Student: The target is a bacterial glyoxalase-like domain-containing protein.

Target sequence: MRRRVSGAASSVVVMSDEEGASTAPRAVPGVQVVIDCADPHAQAEFWAAALGYEVEDVEPLARRMLEAGYATDADVLERGGVLVWRDAAAARDPGGMRPRLYLQRVPEPKSVKNRVHLDLHVGPERVDAEVSRLEALGAARAGEGRQGPQRWVVMTDPEGNELCVS

Starting binder: NARYSRVSDAGLSPEEKEMRKFLEDIFEIVEEELEIAKAEGKSKVTIDTLQDAYDEIEYQLENGQFNLDYFRFRR

Predicted structure:
């Protein structure tokens, strides 16, 4: 429900300084998006390509932890010649402004519609091109909707998670 | 680790002492890898990944909050 305050000319907008959030006191919580999945590495590659993110390189840390005995072969695997965690991957916005994406292996398959999804905003003239690009990456078209002149396309990622393009 | 005030052992369970030792060892590894990444001019994503790990472990060691939730290691 939208509430409007009429007649008031004074409002104070305090712009929070989000720069350097990783080095600032924890005055407000940081936000991370977590996607449960069967294959965190394939999902990280899809979502990184979709969002213009980069997949995190954990190999130096993982290798050091194996050498020190703090990780075992059960914690890691090699993927395309690179050492990664067996059960997790992550991707980051190179610009540092958008939330980190964490892909987490879980044993449960998806069985019902998700109650949370990502909306990818590209603008109305770019929707069809973006849908085609995402299909080439492994997404599938699942539906569409309209409200007046506005249109969006519903898609699924390679593991069936819903997303919207608008 | 000389960069932080160490929490006293008197208030820690055996499990917490073991976890602290583990985190102290990982902290040294992360610190070294972060410095290497900076010196080699690695990507911002690589540096941010290591910096976040460094900051989280430093916070836990300074505040006596010993857990691996950040790393999500499954045992």
């Amino acid at each position: 429900m939208r509430r409007r305050v009429s007649g008031a000319a004074s409002s104070v907008v305090v712009m929070s300084d989000e720069e350097g959030a990783s080095t600032a006191p924890r005055a407000v919580p940081g936000v991370q998006v977590v996607i449960d999945c069967a294959d965190p590495h394939a999902q990280a590659e899809f979502w990184a390509a979709a969002l213009g993110y980069e997949v995190e390189d954990v190999e130096p840390l993982a290798r050091r932890m194996l050498e020190a005995g703090y990780a075992t072969d059960a914690d890691v695997l090699e993927r395309g010649g690179v050492l990664v965690w067996r059960d997790a991957a992550a991707a980051r916005d190179p610009g540092g402004m958008r939330p980190r994406l964490y892909l987490q292996r879980v044993p449960e398959p998806k069985s019902v519609k998700n109650r949370v999804h990502l909306d990818l905003h590209v603008g109305p003239e770019r929707v069809d091109a973006e849908v085609s690009r995402l299909e080439a990456l492994g997404a599938a078209r699942a539906g569409e909707g309209r409200q007046g002149p506005q249109r969006w396309v519903v898609m699924t990622d390679p593991e069936g998670n819903e997303l919207c393009v608008s | 680790n000389a960069r932080y005030s160490r929490v006293s052992d008197a208030g820690l369970s055996p499990e917490e002492k073991e976890m602290r030792k583990f985190l102290e060892d990982i902290f040294e590894i992360v610190e070294e890898e972060l410095e290497i990444a900076k010196a080699e001019g690695k990507s911002k994503v690589t540096i941010d990944t290591l910096q976040d790990a460094y900051d989280e472990i430093e916070y836990q060691l300074e505040n006596g909050q010993f857990n691996l939730d950040y790393f999500r290691f499954r045992r």

Tutor: All structures and binding changes here come from computational predictions, not measurements.

Student: What does R74→Y, in the binder's third helix, do in the first trial?

Tutor: Predicted affinity is far higher, and this becomes the reference. The arginine only grazes target Q104 and R105, whereas the tyrosine rests against L61 and W85 and makes a backbone hydrogen bond to R100. As the pose shifts, binder R75 gains backbone bonds to target Q32 and R100 and contact with Y102, while binder E56 loses its salt bridge to target R26.

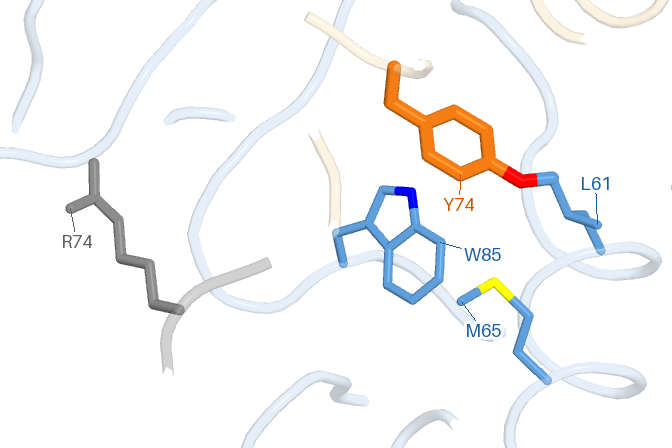
R74→Y, with the old side chain gray, the new one orange, and target L61, M65 and W85 blue. Throughout, dashed lines are the polar contacts of just the one model drawn; some don't hold up in repeat predictions, and the text doesn't count them.

Student: What about D52→N + D69→S, in the second helix and a loop?

Tutor: The predicted effect is neutral, so the reference stays. Binder D52's salt bridge with target R92 becomes simple packing, and position 69, previously without a steady partner, brushes target Q32 and Y102. The binder also docks differently, which may offset the lost charge pair.

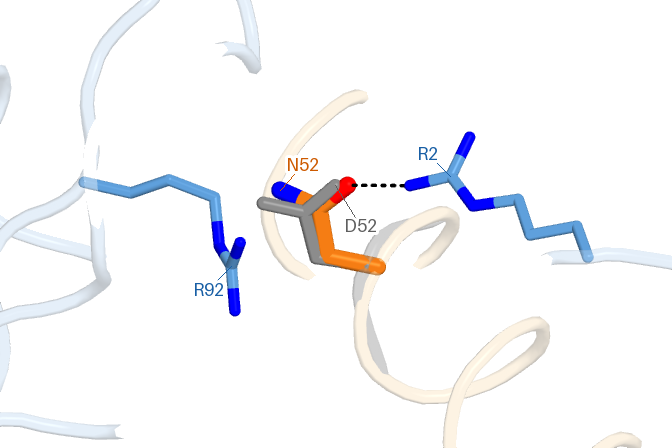
D52→N with target R2 and R92.

Student: And I26→M + E33→D, both in the first helix?

Tutor: That is a far poorer predicted binder. Position 26 trades target M65 and Y70 for L61, and the shorter aspartate at 33 loses the salt bridge to target R64. Binder D25 and E32 also lose their holds on target Y70 and R64, despite new contacts earlier in the helix. The helix seems to sit less well, though either replacement could be responsible.

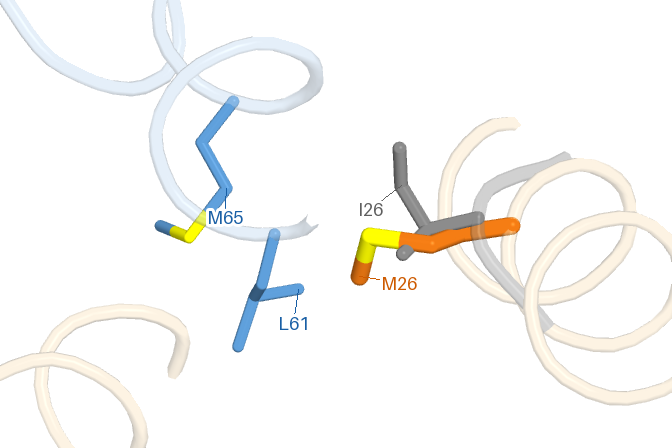
I26→M with target L61 and M65.

Student: How does D25→Y + F71→H fare, across the first and third helices?

Tutor: It underperforms the reference in silico. Binder Y25 lies against target A68 and Y70 but lacks the aspartate's hydrogen bond to that tyrosine. Binder F71 nestles against target M65, D75 and W85, while the more polar histidine finds no lasting contact. Either loss could matter.

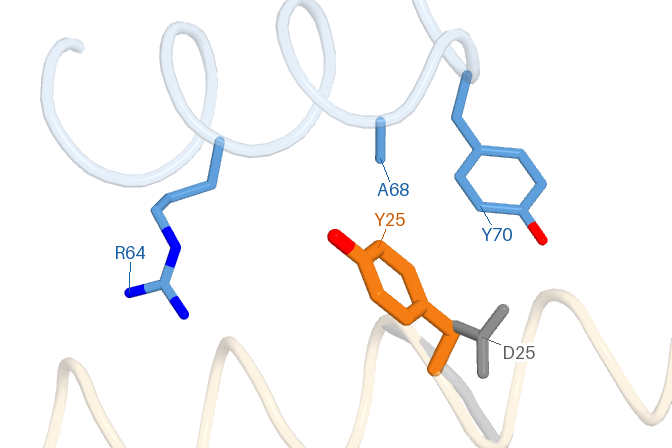
D25→Y with target R64, A68 and Y70.

Student: What happens with I29→L in the first helix?

Tutor: Predicted affinity is lower. Both isomers touch target R64, but binder I26 comes away from target M65 and Y70, and binder D25 stops leaning on that tyrosine. Binder F71 and R72 gain polar contacts, apparently too little to compensate. Moving the side chain's branch point may alter how the helix sits.

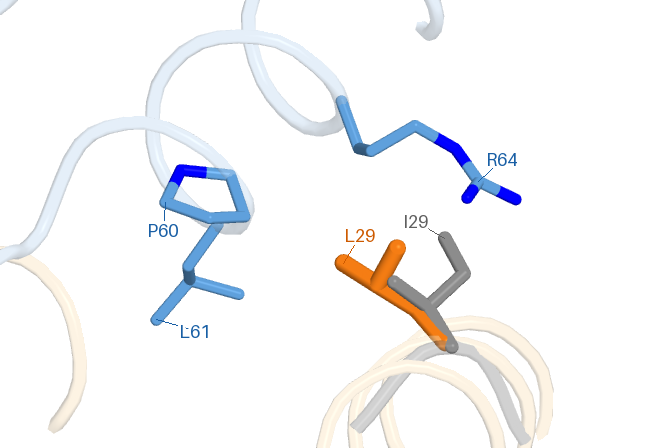
I29→L with target P60, L61 and R64.

Student: And R75→V, at the binder's C-terminus?

Tutor: Predicted affinity is about level, and the reference is kept. Binder R75 makes backbone hydrogen bonds to target Q32 and R100, lies against Y102 and bonds to Q104. In a different pose, valine meets target L61 and makes a backbone bond to W85, apparently a comparable arrangement.

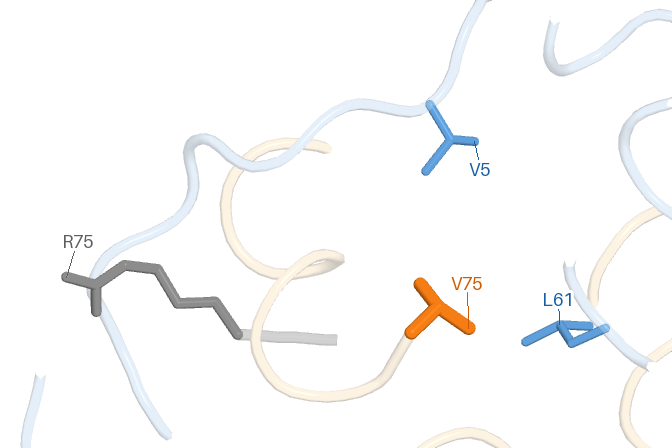
R75→V with target V5 and L61.

Student: What comes of K44→A + T49→I in the second helix?

Tutor: The predicted effect is strongly negative. Binder T49 hydrogen-bonds to target E56 and R92; isoleucine still touches E56 but has no hydroxyl for those bonds. Binder K44 only skims target P94 and G96, and alanine has no steady contact, so position 49 is the likelier cause, though it is not isolated. Farther away, binder I26 loses target M65, and binder R75 loses its bond to R100.

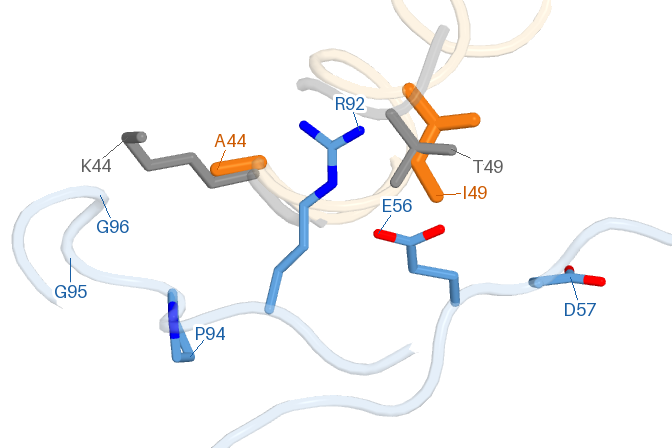
K44→A + T49→I with target E56, R92, P94 and G96.

Student: What does Y74→A do?

Tutor: It performs about the same in silico, so the reference keeps its tyrosine. Alanine gives up the packing against target L61 and W85 but retains the backbone bond to R100. This suggests that the first trial's gain owes less to the aromatic ring than to removing arginine and letting the backbone settle against the target.

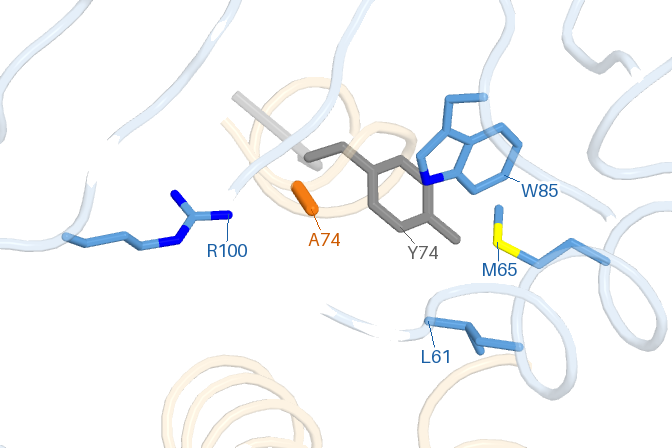
Y74→A with target L61, M65, W85 and R100.

Student: How about E33→V + D52→Q, in the first and second helices?

Tutor: The pair makes a poorer predicted binder. Valine touches target P60, L61 and R64 but cannot form the glutamate's salt bridge with R64. Glutamine at 52 turns the salt bridge with target R92 into a hydrogen bond. With both charge pairs gone together, their separate costs are unclear.

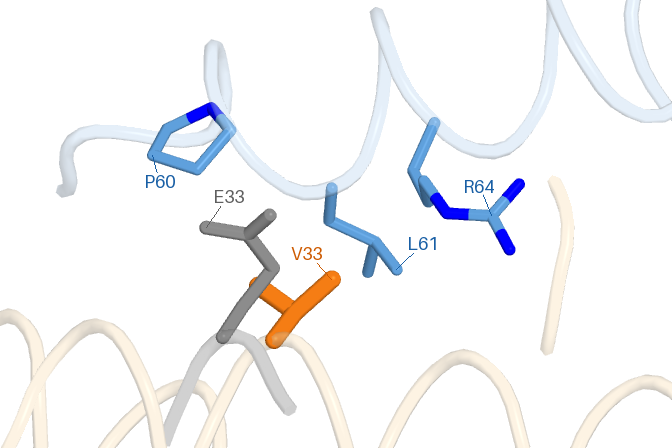
E33→V with target P60, L61 and R64.

Student: And D52→N + R75→I?

Tutor: Predicted affinity is essentially unchanged, and the reference stands. The binder adopts another pose, where N52 hardly reaches target R92 and I75 rests on target L61 in place of the arginine's hydrogen bonds. As in the earlier trials with N52 or V75, neither charge looks essential when the binder can dock differently.

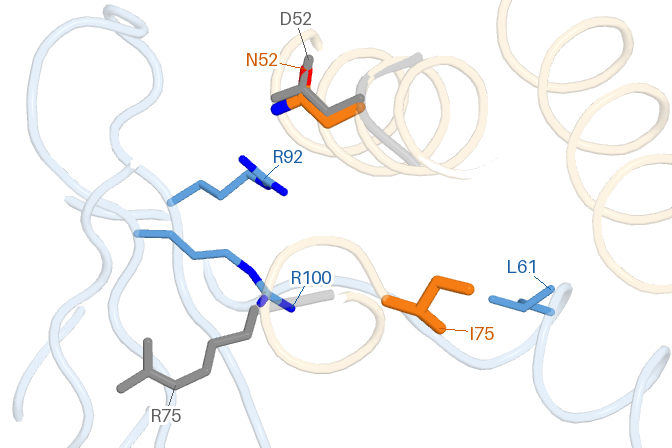
D52→N + R75→I with target L61, R92 and R100.

Student: What is the effect of K44→R in the second helix?

Tutor: It underperforms in silico. Lysine lightly touches target P94 and G96, and arginine just grazes P94. The pose shifts and binder D48 gains contact with target R92, but these contacts do not explain the decline.

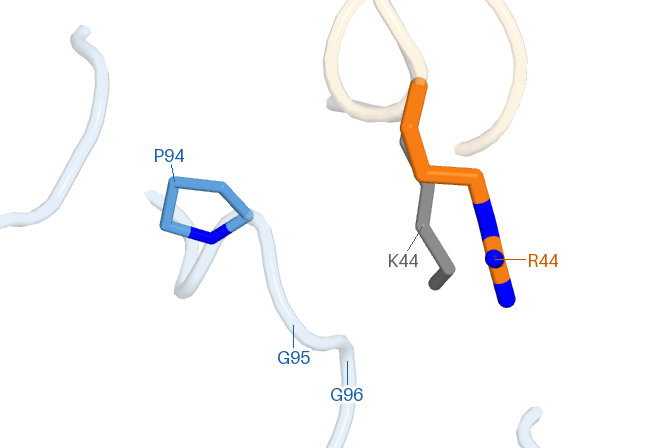
K44→R with target P94, G95 and G96.

Student: How does F22→Y + Y74→S compare, in the first and third helices?

Tutor: Predicted affinity is much lower. Position 22 stays against target Y70 and adds a hydrogen bond to its backbone. Serine at 74 loses target L61, W85 and R100, only brushing D87. Binder R75 loses its backbone bonds and I26 leaves target Y70, although binder R72 gains a bond to Y102. Since alanine is tolerated at 74, the missing ring alone is an unlikely cause. The disturbed backbone bonding may matter more, and Y22 could contribute.

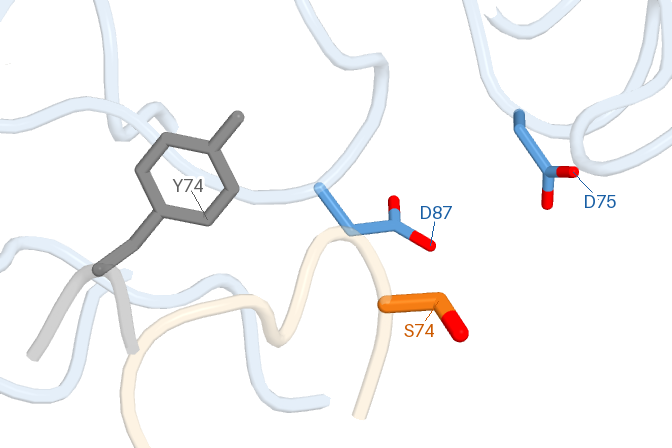
Y74→S with target D75 and D87.

Student: What about I26→V + F73→L, in those same helices?

Tutor: The predicted effect is positive, and both replacements enter the reference. Valine keeps target M65 but lets go of Y70, and leucine at 73 loses the phenylalanine's contact with M65. Meanwhile binder I29 reaches target M65, and the binder's own Y70 settles against target L61 and W85. Smaller side chains may allow their neighbours to fit better, but neither replacement can be credited alone.

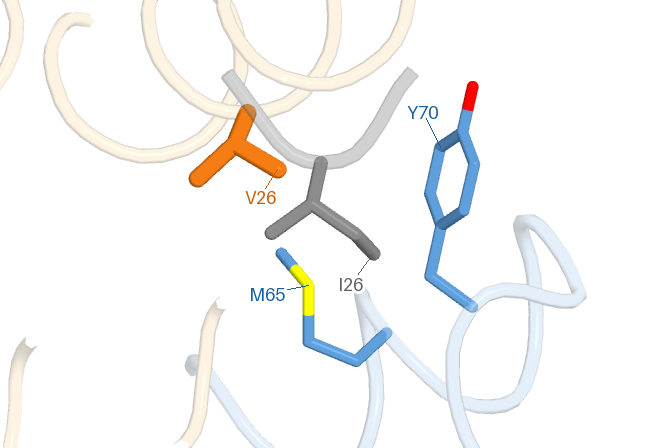
I26→V with target M65 and Y70.

Student: And V45→I in the second helix?

Tutor: This is a poorer predicted binder than the new reference. Valine fits against target E54, R92 and P94; isoleucine keeps E54 and R92 but exchanges P94 for V55 and E56. Binder S43 loses its hydrogen bond to target E54, and binder Y70 leaves target L61. The extra bulk probably nudges the binder out of position.

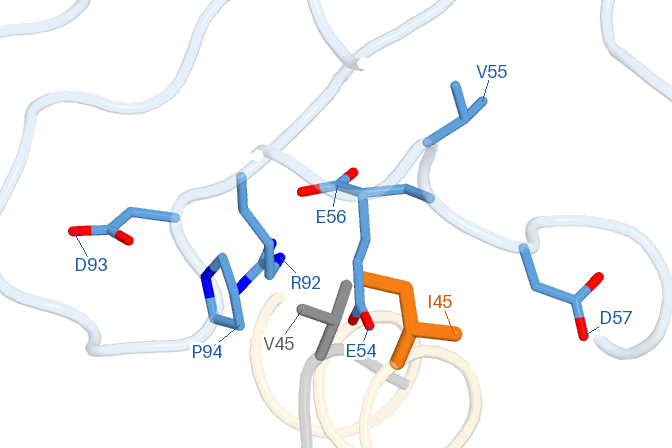
V45→I with target E54, V55, E56, R92 and P94.

Student: What does E33→L + Q65→I give, in the first helix and a loop?

Tutor: It outperforms the reference in silico and takes its place. Leucine exchanges the salt bridge with target R64 for nonpolar contact with P60 and L61. Binder F22 gains target M65 as I29 loses it, and binder Y74 gains target A89. Binder position 65 has no steady contact before or after, which points to leucine without isolating it. Leucine may fit this patch better than valine, but the valine trial also changes D52.

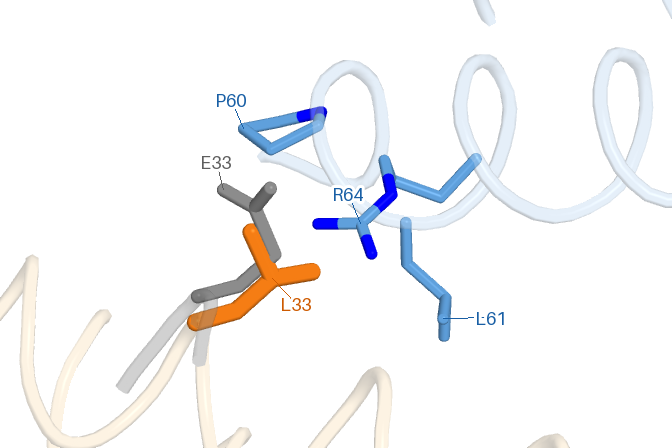
E33→L with target P60, L61 and R64.

Student: Which design is best overall?

Tutor: This latest reference, carrying I26→V + E33→L + Q65→I + F73→L + R74→Y. It is a far better predicted binder than the start, with a confidently modelled interface.

Final binder: NARYSRVSDAGLSPEEKEMRKFLEDVFEIVEELLEIAKAEGKSKVTIDTLQDAYDEIEYQLENGIFNLDYFRLYR

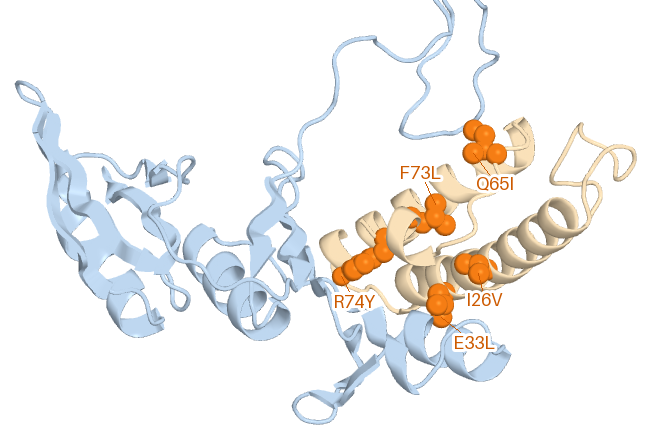
The final complex, with the target pale blue, the binder pale orange, and side chains that differ from the start as orange spheres.

Student: So what does this target want from a binder?

Tutor: The predictions favor nonpolar cover for target P60, L61, M65, Y70 and W85, supplied by binder F22 and L33 and the aromatic Y70, F71 and Y74. At 74, alanine also serves, so the backbone bond to target R100 may count for more than the ring. Binder I29 and the acidic E32 engage target R64, while D25 hydrogen-bonds to target Y70. The smaller aliphatic pair at 26 and 73 is favored too.

Around target E54, E56 and R92, the predictions favor a compact valine at binder 45 and a hydrogen-bonding threonine at 49. Binder D52 and R75 add polar contacts but tolerate some replacements, with a change of pose.

They disfavor arginine at binder 74 or 44, leucine at 29 and isoleucine at 45, so even conservative replacements deserve caution. They also disfavor the pairs that strip contacts from D25 and F71, remove T49's hydroxyl, shorten 33 to aspartate or valine, or put serine at 74, although each replacement's share remains uncertain.